# A nanobody against a TusA family sulfurtransferase

A tyrosine stands out from one strand of the target, a TusA family sulfurtransferase from Gammaproteobacteria, and the starting nanobody surrounds it with side chains from CDR1, CDR2 and CDR3. Everything said here about structures and binding comes from computational prediction, not from measurement.

Target sequence: MTAPTTVDARGLLCPMPVIRVQDKARGLSSGSRLELLATDAGVHVDVPAWCRVHGHVVKACYEQDGEISMLIELGGALPGNNP

Starting nanobody: EVQLLESGGGLVQAGDSLRLSCAASGRTLSDDLMGWFRQAPGKEREFVAAISGIIDRPYYADSVKGRFTISRDNAKNTVYLQMNSLKPEDTAIYYCAAPKNPIAIKVDRQEDYAYWGQGTQVTVSS

The predicted pose of the binder on its target:
């Protein structure tokens, strides 16, 4: 399970990309990887902030022509931190 | 120290194919972005292609889409650029490059790349 799960949030405005990522993360275990696809530049602030609160890490973030790809690695599974 | 070494350049005819290689040392490319740029005489360096090993996602300049394919061999710590249907306007010195870290990189912006190879010449005659 090394391939990341893709969350497509292109065309959505903040906070919707983070909400989509959070919803998908609820079904995944610690160490899982998610790829967020987005076009709203707000994800550069919102997603790292969400990661810090929940113990997740942004491993990579690349952009071409306004399309942002973020790779997120899910962190620890504490009670109440795993939505 | 990160070092990048291009190879595979040469003189070919229009319509031919050529494969460039970029071997890296001092950093594992499997978890990072590697890009190719090119510079024709008298022109600015321009983006050609990039690939992320961690996301497994290629990126291309519009001018090469459908003709060039970027790939990587993690065991050899090497990235390849397969160039098909070459045109005289593809004539350039081709450079491979890598960013310092994988965060907030615009893949086609040369200023986001910190490490650069010496370049390999590709010449396409008409």
């Amino acid at each position: 399970m090394t391939a990341p799960t893709t969350v497509d949030a292109r065309g959505l405005l903040c906070p919707m990309p983070v909400i989509r990522v959070q919803d998908k993360a609820r079904g995944l275990s610690s160490g899982s990887r998610l790829e967020l696809l987005a076009t709203d530049a707000g994800v550069h602030v919102d997603v790292p902030a969400w990661c810090r609160v929940h113990g997740h890490v942004v491993k990579a973030c690349y952009e071409q022509d306004g399309e942002i790809s973020m790779l997120i690695e899910l962190g620890g599974a504490l009670p109440g931190n795993n939505p | 120290e990160v070092q990048l070494l291009e190879s595979g350049g040469g003189l070919v005819q229009a319509g031919d194919s050529l494969r460039l290689s970029c071997a890296a040392s001092g950093r594992t490319l499997s978890d990072d972005l590697m890009g190719w740029f090119r510079q024709a005489p008298g022109k600015e360096r321009e983006f050609v292609a990039a690939i992320s090993g961690i996301i497994d996602r290629p990126y291309y300049a519009d001018s090469v889409k459908g003709r060039f394919t970027i790939s990587r061999d993690n065991a050899k710590n090497t990235v390849y650029l397969q160039m098909n249907s070459l045109k005289p306007e593809d004539t350039a010195i081709y450079y491979c490059a890598a960013p310092k870290n994988p965060i907030a990189i615009k893949v086609d912006r040369q200023e986001d790349y910190a490490y650069w190879g010496q370049g390999t010449q590709v010449t396409v005659s008409s």

Numbering is sequential along each chain. The tyrosine is the target's Tyr62, and the binder's CDR3 runs alongside it, making backbone hydrogen bonds to target Cys61 and Glu63. All mutations are in the binder. Each variant is compared with the parent sequence, meaning the best design up to that point.

## The strand pairing and its flanks

Q: What does A104G do in the middle of the CDR3 pairing?

A: It is predicted to leave binding about the same, and the parent sequence stays. Binder Ala104 hydrogen-bonds to target Cys61 through its backbone, and glycine keeps that bond. The methyl group therefore seems to contribute little.

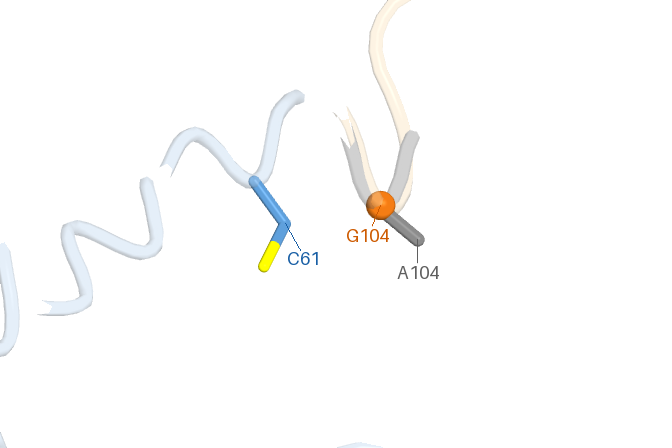
A104G beside target Cys61, with the old side chain in gray, the new one in orange and target residues in blue. In every panel, a dashed line is a polar contact in that particular model; the discussion ignores those that don't recur across predictions.

Q: What happens when Y59L in CDR2 is combined with I103W in CDR3?

A: The pair is predicted to diminish binding greatly and is dropped. Binder Tyr59 rests against target Tyr62 and Gln64, while leucine reaches only Gln64. Binder Ile103 covers target Val58 and Ala60, while the bulkier tryptophan meets only Val58. Binder Ser52 gains a hydrogen bond to Tyr62, but Val107 loses contact with it. Thinner packing is a plausible cause, though neither mutation is tested alone.

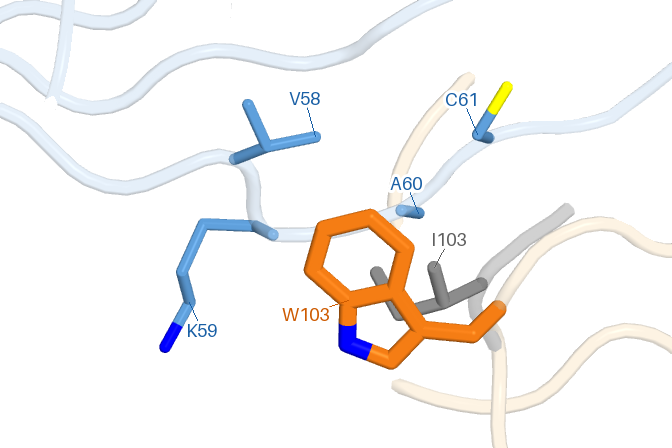
I103W with target Val58, Lys59, Ala60 and Cys61.

Q: How does Y59Q fare together with I105A?

A: This variant is predicted to diminish binding sharply, so the parent sequence stands. Binder Tyr59 and Ile105 both lie against target Tyr62, and Ile105 also makes backbone bonds to Cys61 and Glu63. The variant cannot be placed reliably on the target, so its contacts are unknown. Removing two large neighbours of the tyrosine at once may be too much.

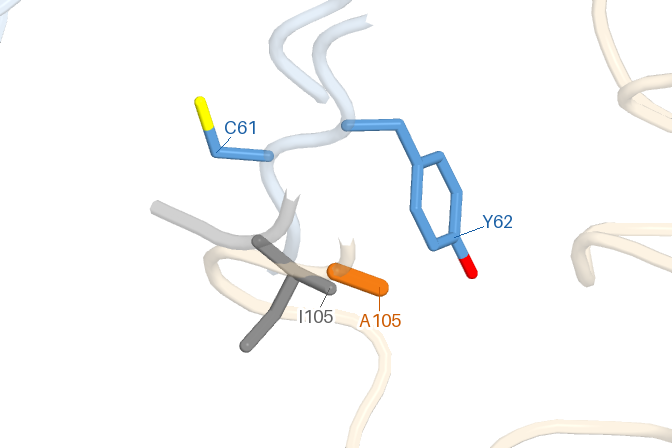
I105A near target Cys61 and Tyr62.

## CDR1 and CDR2 on the face of the sheet

Q: What comes of I55A in CDR2?

A: It is predicted to boost binding, and this variant becomes the parent sequence. Binder Ile55 presses on target Glu35, Tyr62 and Leu71, whereas alanine only grazes Pro4, Glu35 and Leu71. Meanwhile, binder Arg57 gains contact with target Leu37. A smaller side chain may let the loop settle more comfortably against the sheet.

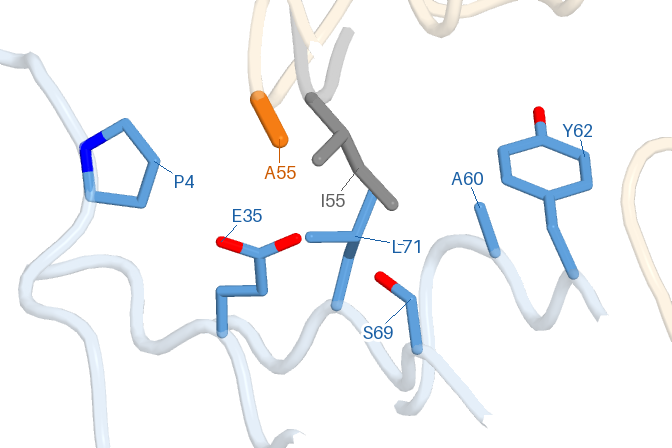
I55A among target Pro4, Glu35, Ala60, Tyr62, Ser69 and Leu71.

Q: What is the effect of L33Y in CDR1?

A: The mutation is predicted to diminish binding severely and is not kept. In the parent sequence, binder Leu33 touches target Tyr62 and hydrogen-bonds to it through the backbone. The new tyrosine still touches Tyr62, but the bond disappears, as does the contact between binder Val107 and that ring. The larger side chain probably disturbs a close fit.

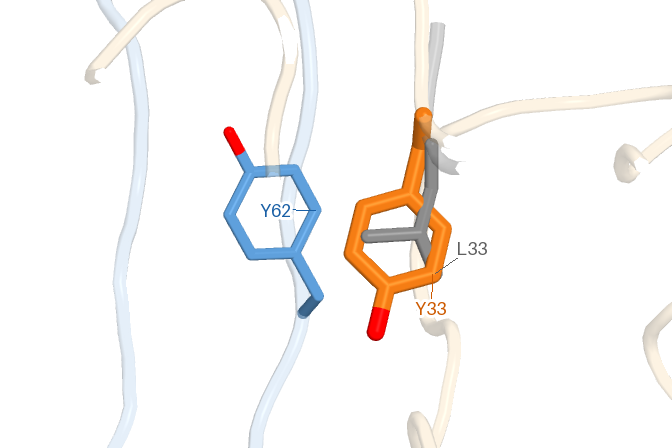
L33Y next to target Tyr62.

Q: What about A55T in CDR2 with K106R in CDR3?

A: Together they are predicted to diminish binding, and both are set aside. Threonine at binder position 55 leans on target Glu35, replacing alanine's light touches on Pro4, Glu35 and Leu71. Binder Lys106 lies along target Glu63, which arginine only brushes despite carrying the same positive charge. This variant alone cannot separate the two effects.

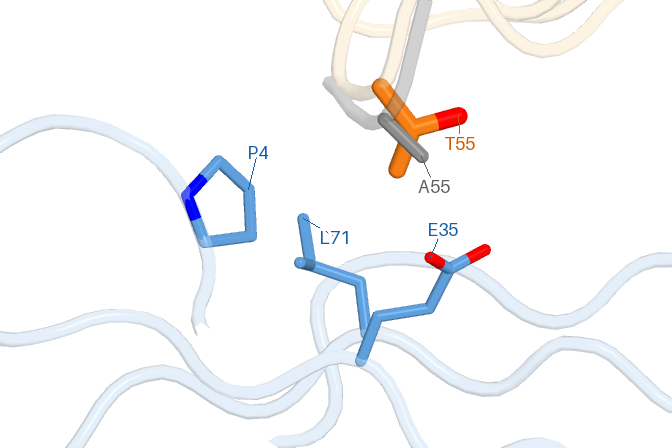
A55T with target Pro4, Glu35 and Leu71.

Q: How do D31E in CDR1 and S52Y in CDR2 change things?

A: They are predicted to diminish binding, leaving the parent sequence in place. Binder Asp31 forms a salt bridge with target Arg33, which the longer glutamate preserves while adding some packing. At binder position 52, both serine and tyrosine touch target Tyr62. These contacts do not explain the decline, although a second ring may crowd the space that serine occupies.

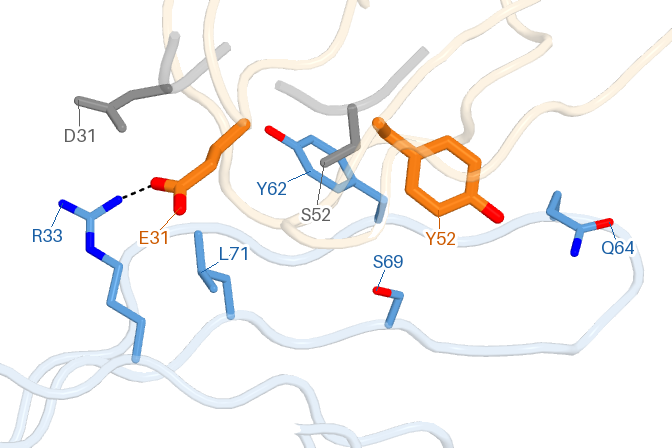
S52Y and D31E with target Arg33, Tyr62, Gln64, Ser69 and Leu71.

Q: What does A55T do on its own?

A: Alone, it is also predicted to diminish binding, so Ala55 stays. Threonine again settles against target Glu35 in place of alanine's glancing contacts. This mutation could thus account for the earlier decline without K106R. Its branched, polar side chain may sit poorly beside the hydrophobic target Leu71.

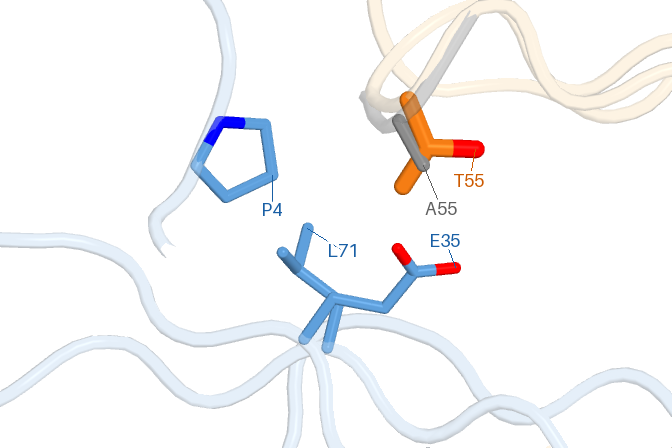
A55T alone, beside target Pro4, Glu35 and Leu71.

Q: What follows from S52R and I54K, two positive charges in CDR2?

A: The combination is predicted to diminish binding greatly and is discarded. Like serine, the binder's new Arg52 touches target Tyr62, and it adds a salt bridge to Glu35 and a hydrogen bond to Ser69. However, binder Ile54 lies on target Leu71, and lysine trades that hydrophobic contact for a place near the positive target Arg33. Repulsion and lost packing may outweigh the new bonds, though Arg52 could also be too bulky.

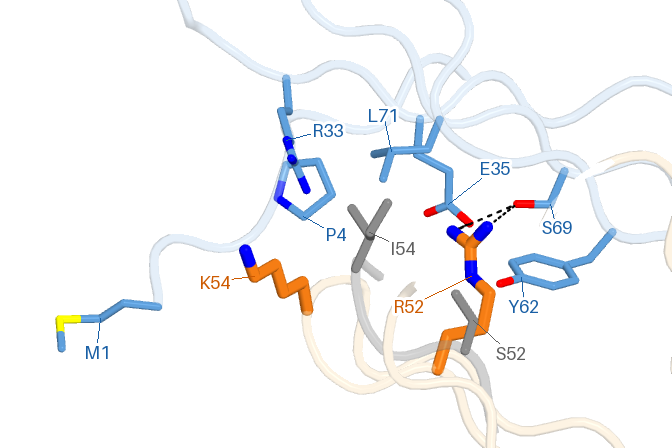
I54K and S52R with target Met1, Pro4, Arg33, Glu35, Tyr62, Ser69 and Leu71.

## The rim of the site and its charged residues

Q: How does the design respond to D31V in CDR1 plus I103L in CDR3?

A: The pair is predicted to boost binding, and both mutations enter the parent sequence. Binder position 31 gives up its salt bridge with target Arg33, and valine finds no lasting partner. Leu103 covers target Val58 and Ala60, just as isoleucine does. The salt bridge appears dispensable, but the contacts do not reveal why the variant gains or which mutation is responsible.

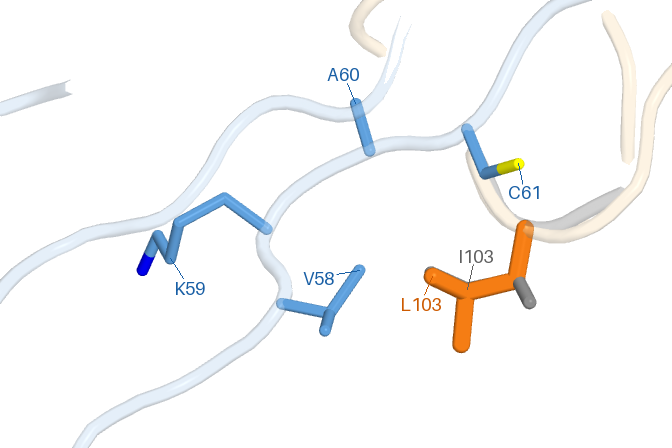
I103L with target Val58, Lys59, Ala60 and Cys61.

Q: What happens with K106N and D108S, which remove two CDR3 charges?

A: Predicted binding is essentially unchanged, and neither is carried forward. Asparagine at binder position 106 rests on target Glu63 as lysine does. Binder Asp108 sits near the similarly negative target Asp65, and serine removes that pairing while just grazing Gln64. Either these charges matter little or the two effects cancel.

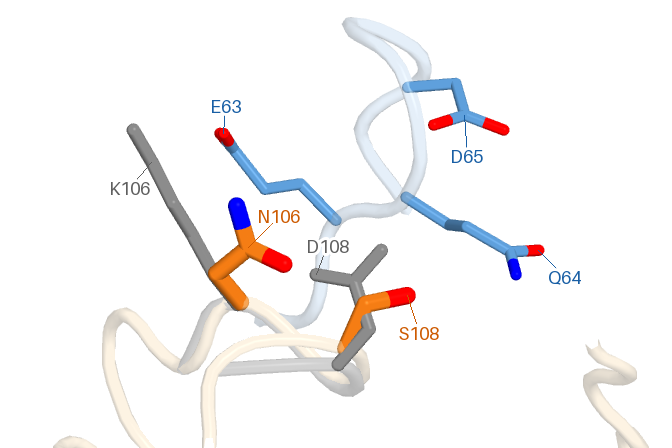
D108S and K106N near target Glu63, Gln64 and Asp65.

Q: What is the result of L33D in CDR1 with R57Y in CDR2?

A: This variant is predicted to diminish binding drastically and is dropped. It yields no trustworthy arrangement of the complex, so only the old contacts offer clues. Aspartate puts a charge where binder Leu33 nestles against target Tyr62, and tyrosine cannot reproduce the salt bridge from binder Arg57 to target Glu35. Either change could be costly.

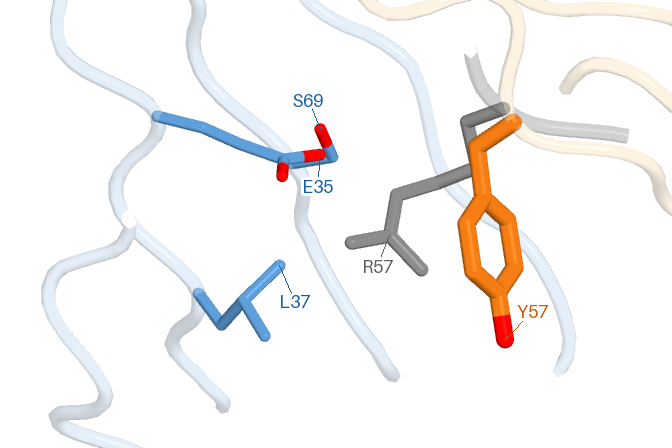
R57Y with target Glu35, Leu37 and Ser69, with the variant laid onto the earlier design's pose.

Q: What does D108Y do by itself in CDR3?

A: It is predicted to diminish binding steeply, and Asp108 remains. Tyrosine removes the negative charge near target Asp65 and lies against Gln64, but other contacts shift. Binder Asp32 loses its hydrogen bond to target Tyr62, Val107 leaves that ring, and Lys106 leaves Glu63. Binder Val31 gains a backbone bond to Tyr62, and Ile54 picks up target Glu35 and Ala60. Since serine is tolerated here alongside K106N, the ring's bulk is a likelier cause than the lost charge.

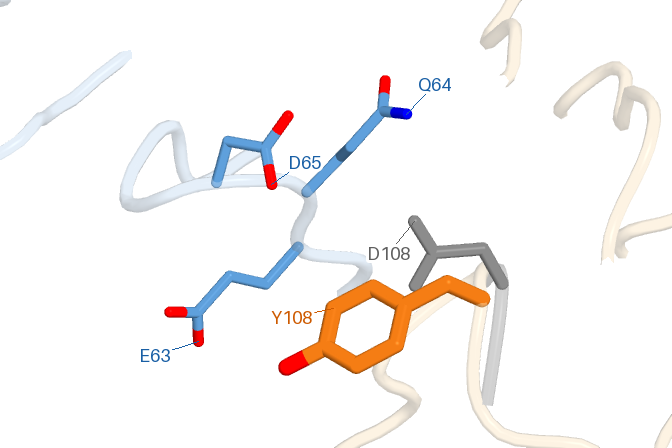
D108Y beside target Glu63, Gln64 and Asp65.

## The loops around target Cys61 and Tyr62

Q: How do A55V in CDR2 and P102N in CDR3 fare together?

A: They are predicted to make little difference to binding, so the parent sequence holds. Binder Ala55 now rests on target Leu71, and valine reaches Tyr62 as well. Asn102 keeps proline's contact with target Ala60 and its backbone bond to Cys61, but hydrogen-bonds to Tyr62 instead of packing against it. Both mutations may be tolerated, or one may offset the other.

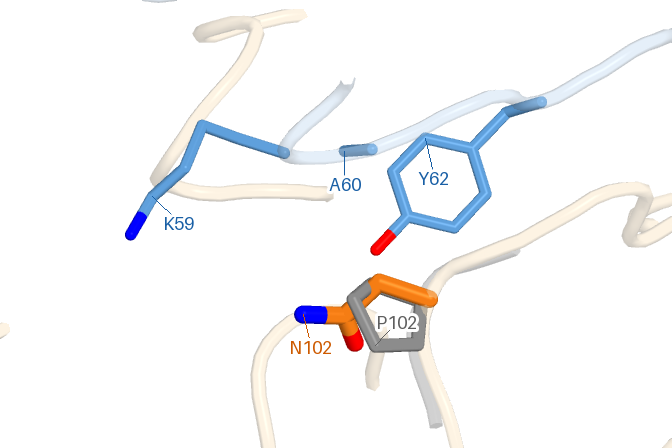
P102N with target Lys59, Ala60 and Tyr62.

Q: What comes of D56G in CDR2 with A104N in CDR3?

A: These mutations are predicted to boost binding, giving a new parent sequence. Binder position 56 has no stable target contact before or after, and Asn104 keeps the backbone bond to target Cys61. Binder Ile54 gains packing on target Arg33 and Arg57 on Glu35, while Lys106 loosens from Glu63. Glycine's flexibility may help its CDR2 neighbours settle, but the gain belongs to the pair.

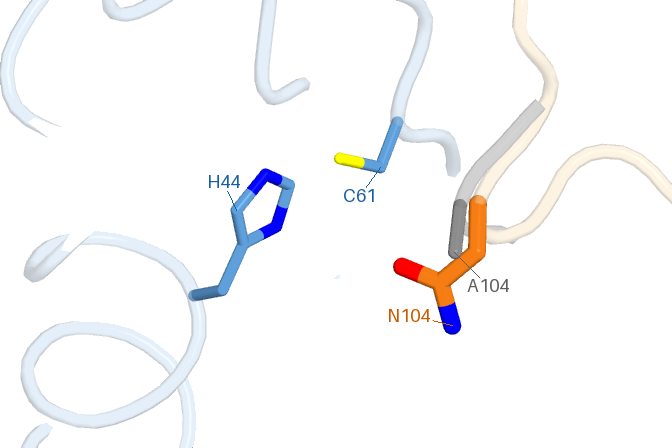
A104N near target His44 and Cys61.

Q: What is the effect of Y59P in CDR2 together with K106N in CDR3?

A: The variant is predicted to diminish binding heavily and is not kept. Proline touches target Gln64 as binder Tyr59 does, and both lysine and asparagine at 106 merely skim target Glu63. Binder Val31 gains contact with target Leu71, and Ile54 moves from target Arg33 to Tyr62. Binder Asp32 loses its bond to Tyr62, and Arg57 its packing on Glu35. Because K106N appeared in a neutral variant earlier, backbone distortion by proline is the likelier cause.

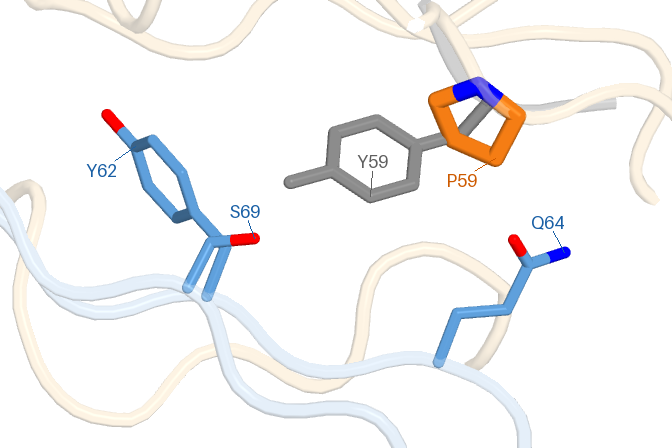
Y59P with target Tyr62, Gln64 and Ser69.

Q: What happens when D32R and L33R put two arginines in CDR1?

A: They are predicted to diminish binding greatly, and the parent sequence is retained. Binder Asp32 and the backbone of Leu33 both hydrogen-bond to target Tyr62. Both bonds vanish, although the arginine at binder position 33 still touches the ring. Binder Gly53 gains a backbone bond to Tyr62, Tyr59 packs against it, and Lys106 returns to target Glu63. These gains apparently cannot replace the original CDR1 arrangement.

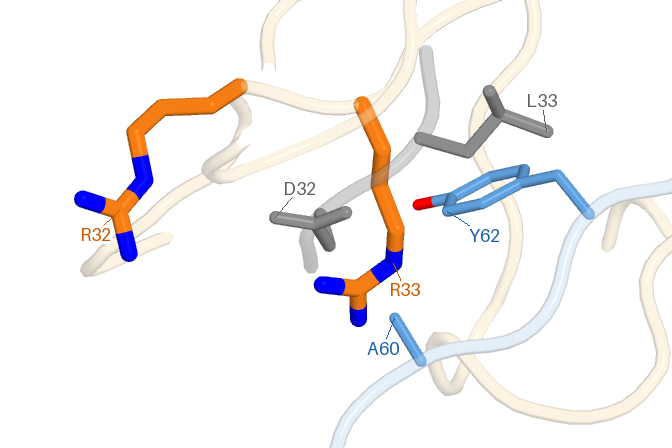
L33R and D32R near target Ala60 and Tyr62.

## The whole interface

The best design carries D31V, I55A, D56G, I103L and A104N. It is predicted to bind far better than the starting nanobody, and its interface is modelled with confidence.

Its sequence: EVQLLESGGGLVQAGDSLRLSCAASGRTLSVDLMGWFRQAPGKEREFVAAISGIAGRPYYADSVKGRFTISRDNAKNTVYLQMNSLKPEDTAIYYCAAPKNPLNIKVDRQEDYAYWGQGTQVTVSS

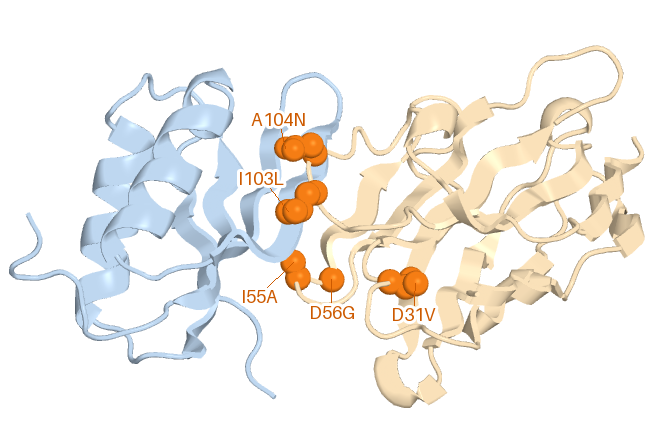
The whole final complex, with the target in pale blue, the binder in pale orange and the side chains that differ from the start as orange spheres.

The predictions favor a binder that pairs with the target's strand and encloses its Tyr62. Binder positions 102, 104, 105 and 107 make the backbone bonds to target Cys61 and Glu63, and position 104 accepts glycine, alanine or asparagine. Around the ring, the favored arrangement has hydrophobic Leu33, Pro102, Ile105 and Val107, a small Ser52, and hydrogen bonds from Asp32 and the Leu33 backbone.

To either side, the predictions favor aliphatic residues at binder position 103, over target Val58 and Ala60, and at 54, against target Leu71 and Arg33. Binder Arg57 supplies a positive partner for target Glu35, while Tyr59 and the Tyr60 backbone hold target Gln64. At binder position 55, alanine does better than isoleucine or threonine.

The clearest things to avoid are tyrosines at binder positions 33 and 108. Charges at 33 or 54, bulk at 52 and replacements of Tyr59 also accompany weaker predicted binding, though only in paired mutations. Overall, preserving the fit around target Tyr62 appears to matter more than adding salt bridges or larger side chains.